# Designing a minibinder against an AsnC family regulator

The target is a bacterial transcriptional regulator of the AsnC family.

Target sequence: MDIDETNKAIIKHLRDGRKSYKKIADELGLTENTVRSRVKKLVDTGILEIAGLVNPESIPRHNAVIIGVKLGTENMFMKAEAFSRLRGVVSAAIVTGRYDLMLTVLFNDDYNLEEFYTHEVSGIKGVQSMETFVIYKNFNFKVPYVL

Starting binder sequence: GPKKEFKGKADRRAFVRAIPEGRVVYSARLDIVDDEELKLRLLSLIDQVIEVARRLRAGNEAKRPALMEELGELIEQAFEVENQLAEIAAQ

All structures and binding outcomes described here are predicted by computer rather than measured in a laboratory.

## The binder's strand and second helix

What happens when the starting binder takes lysine in place of Arg29, asparagine in place of Leu43, valine in place of Ile46 and glutamate in place of Arg64?

Prediction: This variant is far less likely to bind, by the model, and cannot be placed reliably. Originally, Leu43 and Ile46 of the binder's second helix both rest against the target's Leu113. Trimming that hydrophobic cover may hurt, though no swap is isolated.

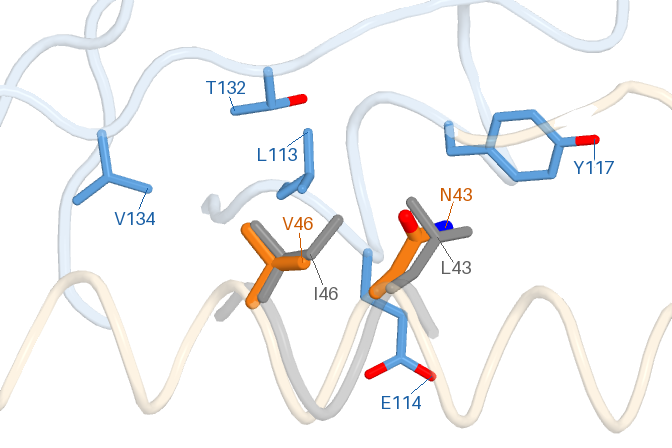
Asparagine and valine in place of Leu43 and Ile46 near target Leu113 and Tyr117, with old side chains gray, new ones orange and target residues blue. Dashes in these pictures mark polar contacts in a single prediction; some don't hold up in repeat predictions, and the text doesn't count them.

What about asparagine in place of the binder's Ala28, phenylalanine in place of Leu30, glutamate in place of Asp47 and threonine in place of Ile50?

Prediction: The result is far inferior by the score, with no dependable pose. In the starting binder, Asp47 hydrogen-bonds to the target's backbone at Leu113 and Glu114, while Ile50 meets target Asn63, Val65 and Val134. A longer acid and a small polar side chain may suit those sites poorly.

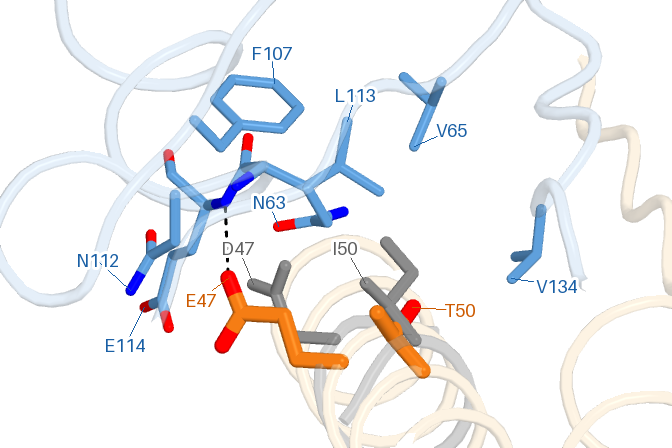
Glutamate and threonine in place of Asp47 and Ile50, near target Asn112, Leu113 and Val134.

How does arginine in place of the binder's Ile32 fare alone?

Prediction: Binding is much less likely, by the model. From its loop, Ile32 nestles against the target's Tyr117, Val127 and Gln128. Arginine finds no lasting contact, the binder shifts, and its Tyr26 loses a backbone hydrogen bond to target Val134. This suggests that a hydrophobic side chain here anchors the adjoining strand.

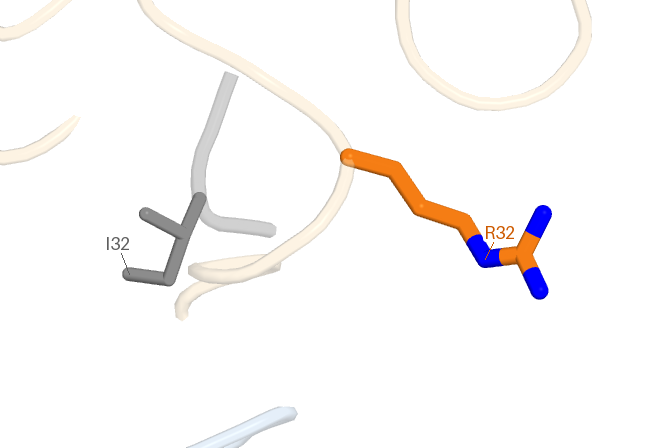
Arginine in place of Ile32, with the old binder laid onto the new pose.

What does isoleucine in place of the binder's Val49 do?

Prediction: The variant is about level by the score, so the starting design remains the current lead. Either side chain reaches from the second helix to the target's Val134, and the extra carbon finds no new partner.

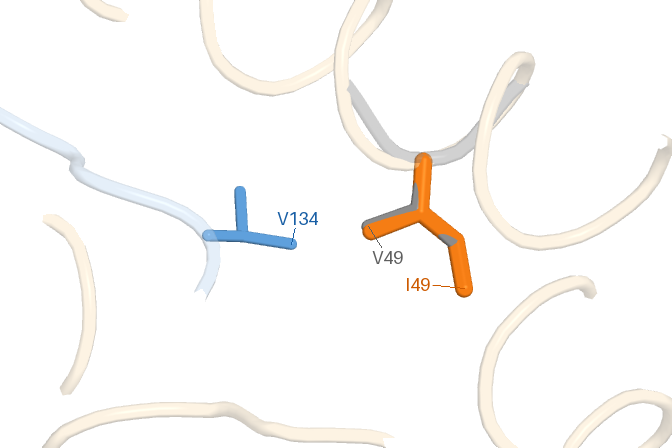
Isoleucine in place of Val49, beside target Val134.

## Polar contacts along the helix and strand

Suppose the binder has glycine in place of Ser27, leucine in place of Ile46, methionine in place of Arg54 and valine in place of Arg57?

Prediction: It is far inferior by the score, and its placement is uncertain. In the current lead, Ser27 hydrogen-bonds to target Glu131, and Arg57 to target Asn63 and the Ile135 backbone. Glycine and valine cannot make side-chain hydrogen bonds, which may contribute.

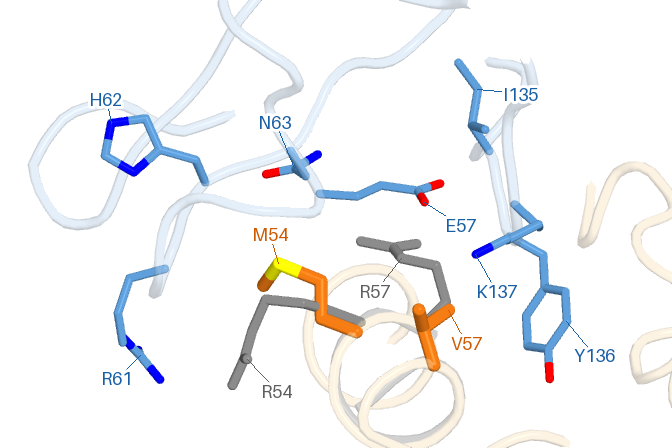
Valine and methionine in place of Arg57 and Arg54, near target Asn63 and Ile135.

What follows from glutamine in place of the binder's Tyr26, phenylalanine in place of Leu30, tyrosine in place of Leu43 and lysine in place of Arg57?

Prediction: By the model, this variant is much less likely to bind, and no convincing complex emerges. Both binder leucines lie against target Tyr117, where added rings might crowd each other. Lysine keeps arginine's charge but offers fewer hydrogen-bonding options.

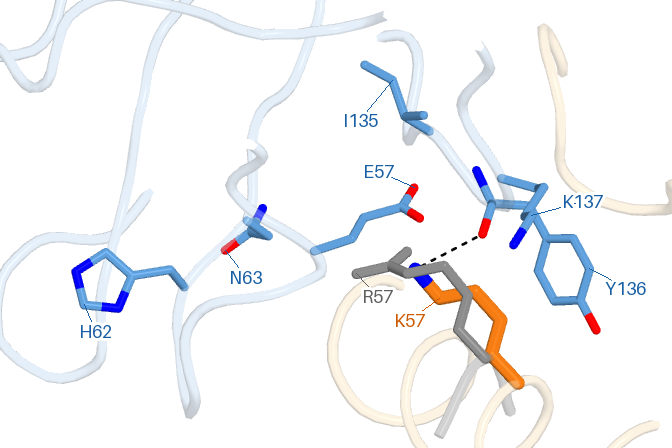
Lysine in place of Arg57, near target Asn63, Ile135 and Tyr136.

How does the binder respond to histidine in place of Lys3, phenylalanine in place of both Tyr26 and Leu30, and glutamate in place of Arg57?

Prediction: It is far inferior by the score. Both phenylalanines preserve their backbone hydrogen bonds to the target. The glutamate forms a salt bridge with target Lys137 but gives up arginine's bonds to target Asn63 and Ile135, and binder Arg54 also leaves that asparagine. These losses may outweigh the new charge pair.

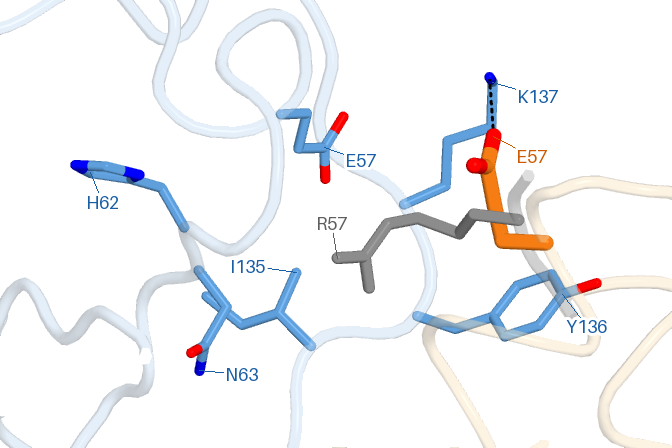
Glutamate in place of Arg57, near target Asn63, Tyr136 and Lys137.

What comes of asparagine in place of the binder's Ser27, glycine in place of Ile32, phenylalanine in place of Glu36 and tyrosine in place of Glu51?

Prediction: Binding becomes far less likely, by the model, with no trustworthy pose. The two glutamates only graze the target, so likelier causes are removal of the Ile32 anchor and disturbance of the serine's hydrogen bond to target Glu131.

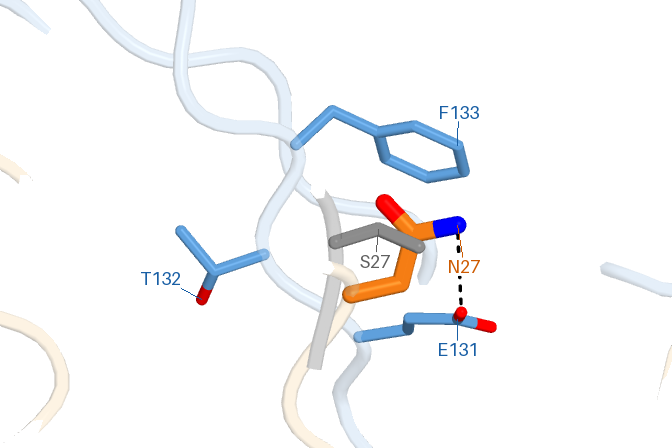
Asparagine in place of Ser27, near target Glu131, Thr132 and Phe133.

And aspartate in place of the binder's Glu51?

Prediction: The variant is about as likely to bind, by the model, and is not kept. Glu51 merely brushes target Asn63 from the second helix, and the shorter acid makes no stable contact, so little seems to be at stake.

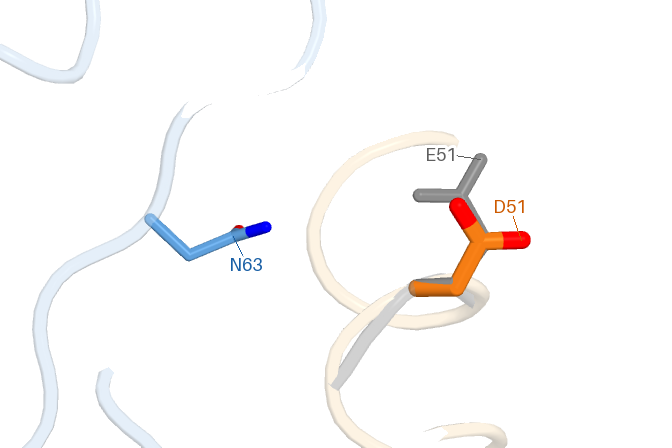
Aspartate in place of Glu51, near target Asn63.

## Around the target's Val134 and Tyr136

What is the effect of lysine in place of the binder's Arg29, methionine in place of Ile50, lysine in place of Glu51 and glutamate in place of Met68?

Prediction: This variant is superior by the score and becomes the current lead, carrying all four swaps forward. Binder Met50 keeps target Val134 and trades Asn63 and Val65 for Phe107, whose ring may suit a flexible, sulfur-bearing chain. Binder Lys51 just reaches target Asp109, which now forms a salt bridge with binder Arg54.

Elsewhere on the binder, Lys29 keeps arginine's contacts, Glu68 has no steady partner on the target, and Arg57 loses its earlier hydrogen bonds. New packing and charge pairing could explain the gain, but no single swap can be credited.

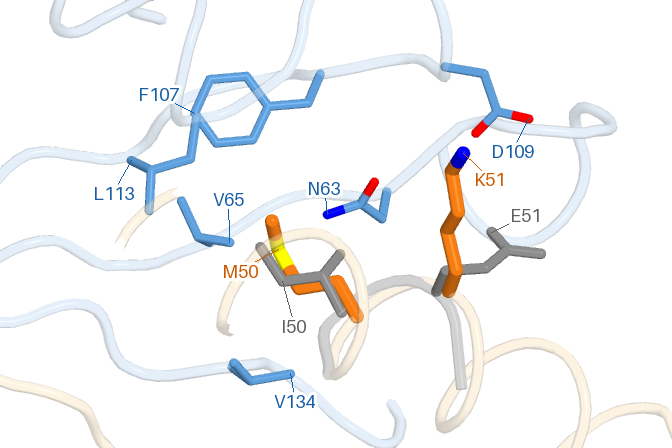
Methionine and lysine in place of Ile50 and Glu51, near target Phe107, Asp109 and Val134.

How does this lead fare with histidine in place of both Ile32 and Ala53, asparagine in place of Asp47 and tyrosine in place of Leu56?

Prediction: It is much less likely to bind, by the model. Binder His53 and Tyr56 settle against target Tyr136, but His32 loses the loop's hold and Asn47 drops the hydrogen bond to the backbone of target Glu114. The added packing apparently cannot compensate.

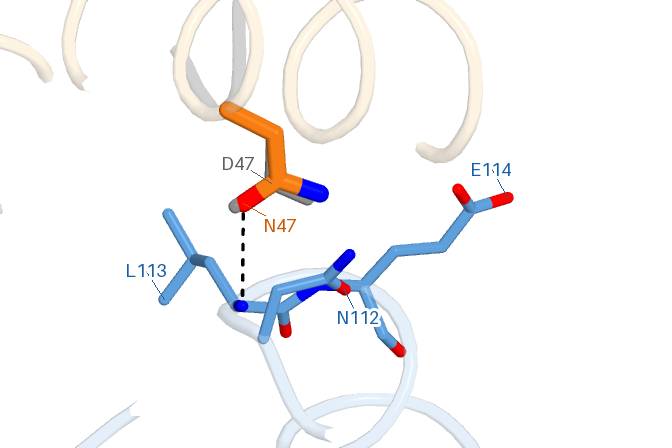
Asparagine in place of Asp47, near target Asn112, Leu113 and Glu114.

What if the binder carries methionine in place of Ile19, leucine in place of Val25, lysine in place of Leu43 and glutamine in place of Ile46?

Prediction: The variant is far inferior by the score and lacks a reliable pose. The first two swaps keep hydrophobic residues at sites facing target Tyr136 and Phe133. The others put polar groups where the helix covers target Leu113, plausibly the greater disruption.

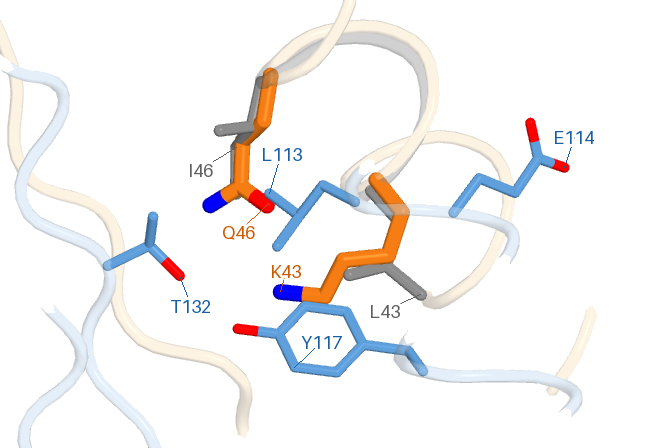
Lysine and glutamine in place of Leu43 and Ile46, near target Leu113, Tyr117 and Thr132.

What about glutamate in place of the binder's Lys3, methionine in place of Ile19, isoleucine in place of Ser27 and serine in place of Arg57?

Prediction: By the model, binding is far less likely. In the current lead, Arg57 forms a salt bridge with target Glu57, which short, neutral serine cannot replace. Binder Ile27 loses the hydrogen bond to target Glu131, and binder positions 19 and 20 come away from target Tyr136. Any of these losses could matter.

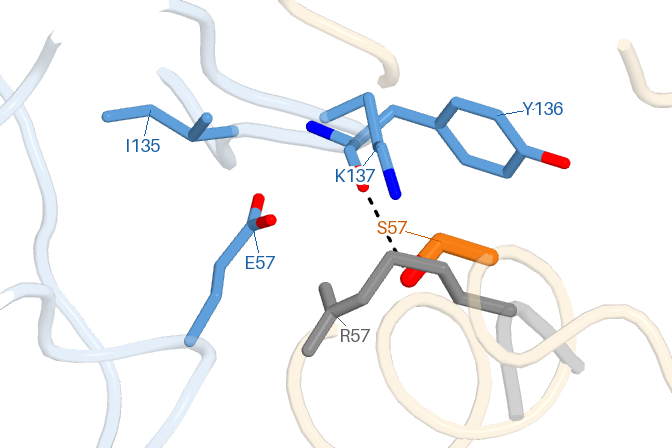
Serine in place of Arg57, near target Glu57, Tyr136 and Lys137.

What does valine in place of the binder's Pro20 do?

Prediction: The variant is more likely to bind, by the model, and becomes the current lead. Both residues lie against target Tyr136, so the contacts do not explain the gain. Valine restores the backbone NH that proline lacks, which might help the binder's first helix.

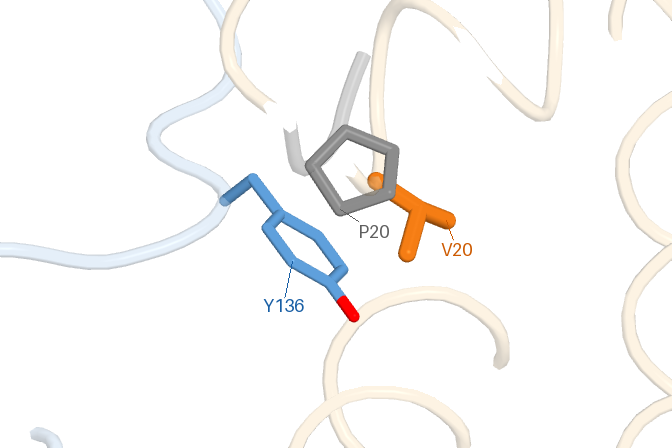
Valine in place of Pro20, beside target Tyr136.

## Around the target's Leu113 and Tyr117

What happens with methionine in place of the binder's Ile32, isoleucine in place of Leu43, arginine in place of Lys51 and glycine in place of Arg54?

Prediction: The variant is roughly equal by the score, and the current lead stays. Binder Met32 keeps the loop's contacts and adds target Met130, Ile43 covers the same residues as leucine, and Arg51 only skims the target. Glycine removes the salt bridge to target Asp109, so that bridge is either dispensable or offset by other changes.

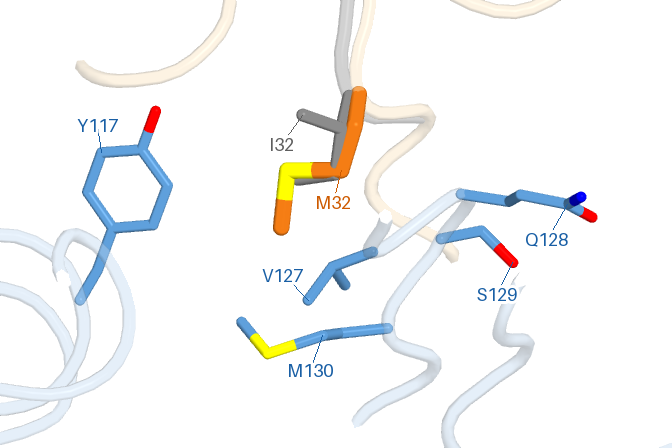
Methionine in place of Ile32, near target Tyr117, Val127, Gln128 and Met130.

How does lysine in place of the binder's Ile46 fare alone?

Prediction: It is far inferior by the score. Lysine still touches target Leu113 and Thr132, while binder Met50 moves from target Phe107 to Leu113. The likely cost is holding a charge in a largely nonpolar site without an acidic partner.

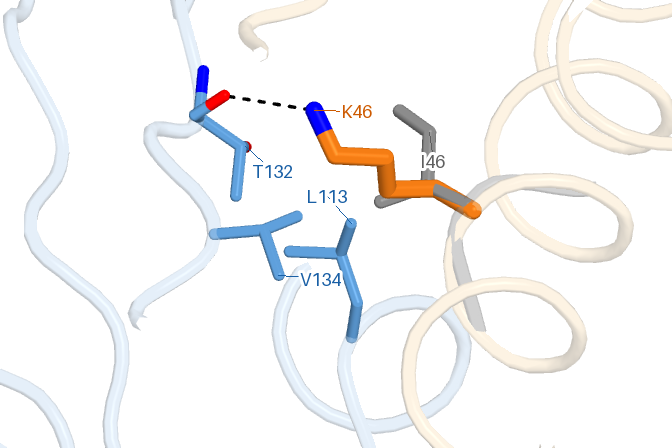
Lysine in place of Ile46, near target Leu113, Thr132 and Val134.

## The interface as a whole

The best design has valine in place of Pro20, lysine in place of both Arg29 and Glu51, methionine in place of Ile50 and glutamate in place of Met68. It is far more likely to bind than the start, by the model, and its interface is predicted with confidence.

Final binder sequence: GPKKEFKGKADRRAFVRAIVEGRVVYSAKLDIVDDEELKLRLLSLIDQVMKVARRLRAGNEAKRPALEEELGELIEQAFEVENQLAEIAAQ

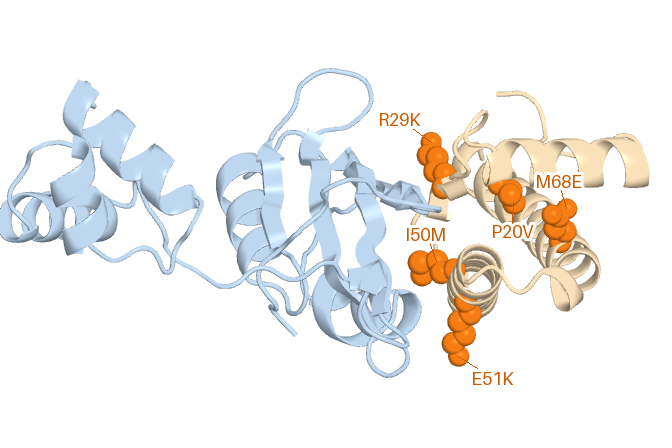
The final complex, with the target pale blue, the binder pale orange and side chains that differ from the start as orange spheres.

The predictions favor a binder whose Tyr26, Ala28, Leu30 and Ile32 pair backbone to backbone with the target's strand from Gln128 to Val134. They also favor aliphatic side chains at binder positions 30, 32, 43 and 46, over the target's Leu113 and Tyr117 patch. Valine is preferred to proline at binder position 20, and Met50 against target Phe107 belongs to a favorable group of swaps.

The favored polar contacts join binder Ser27 to target Glu131, binder Asp47 to the target backbone at Leu113 and Glu114, and binder Arg57 to target Glu57, though none is tested alone. The clearest things to avoid are arginine at binder position 32 and lysine at 46. Phenylalanine at 30 and polar residues at 43 are also suspect, but appear only alongside other swaps.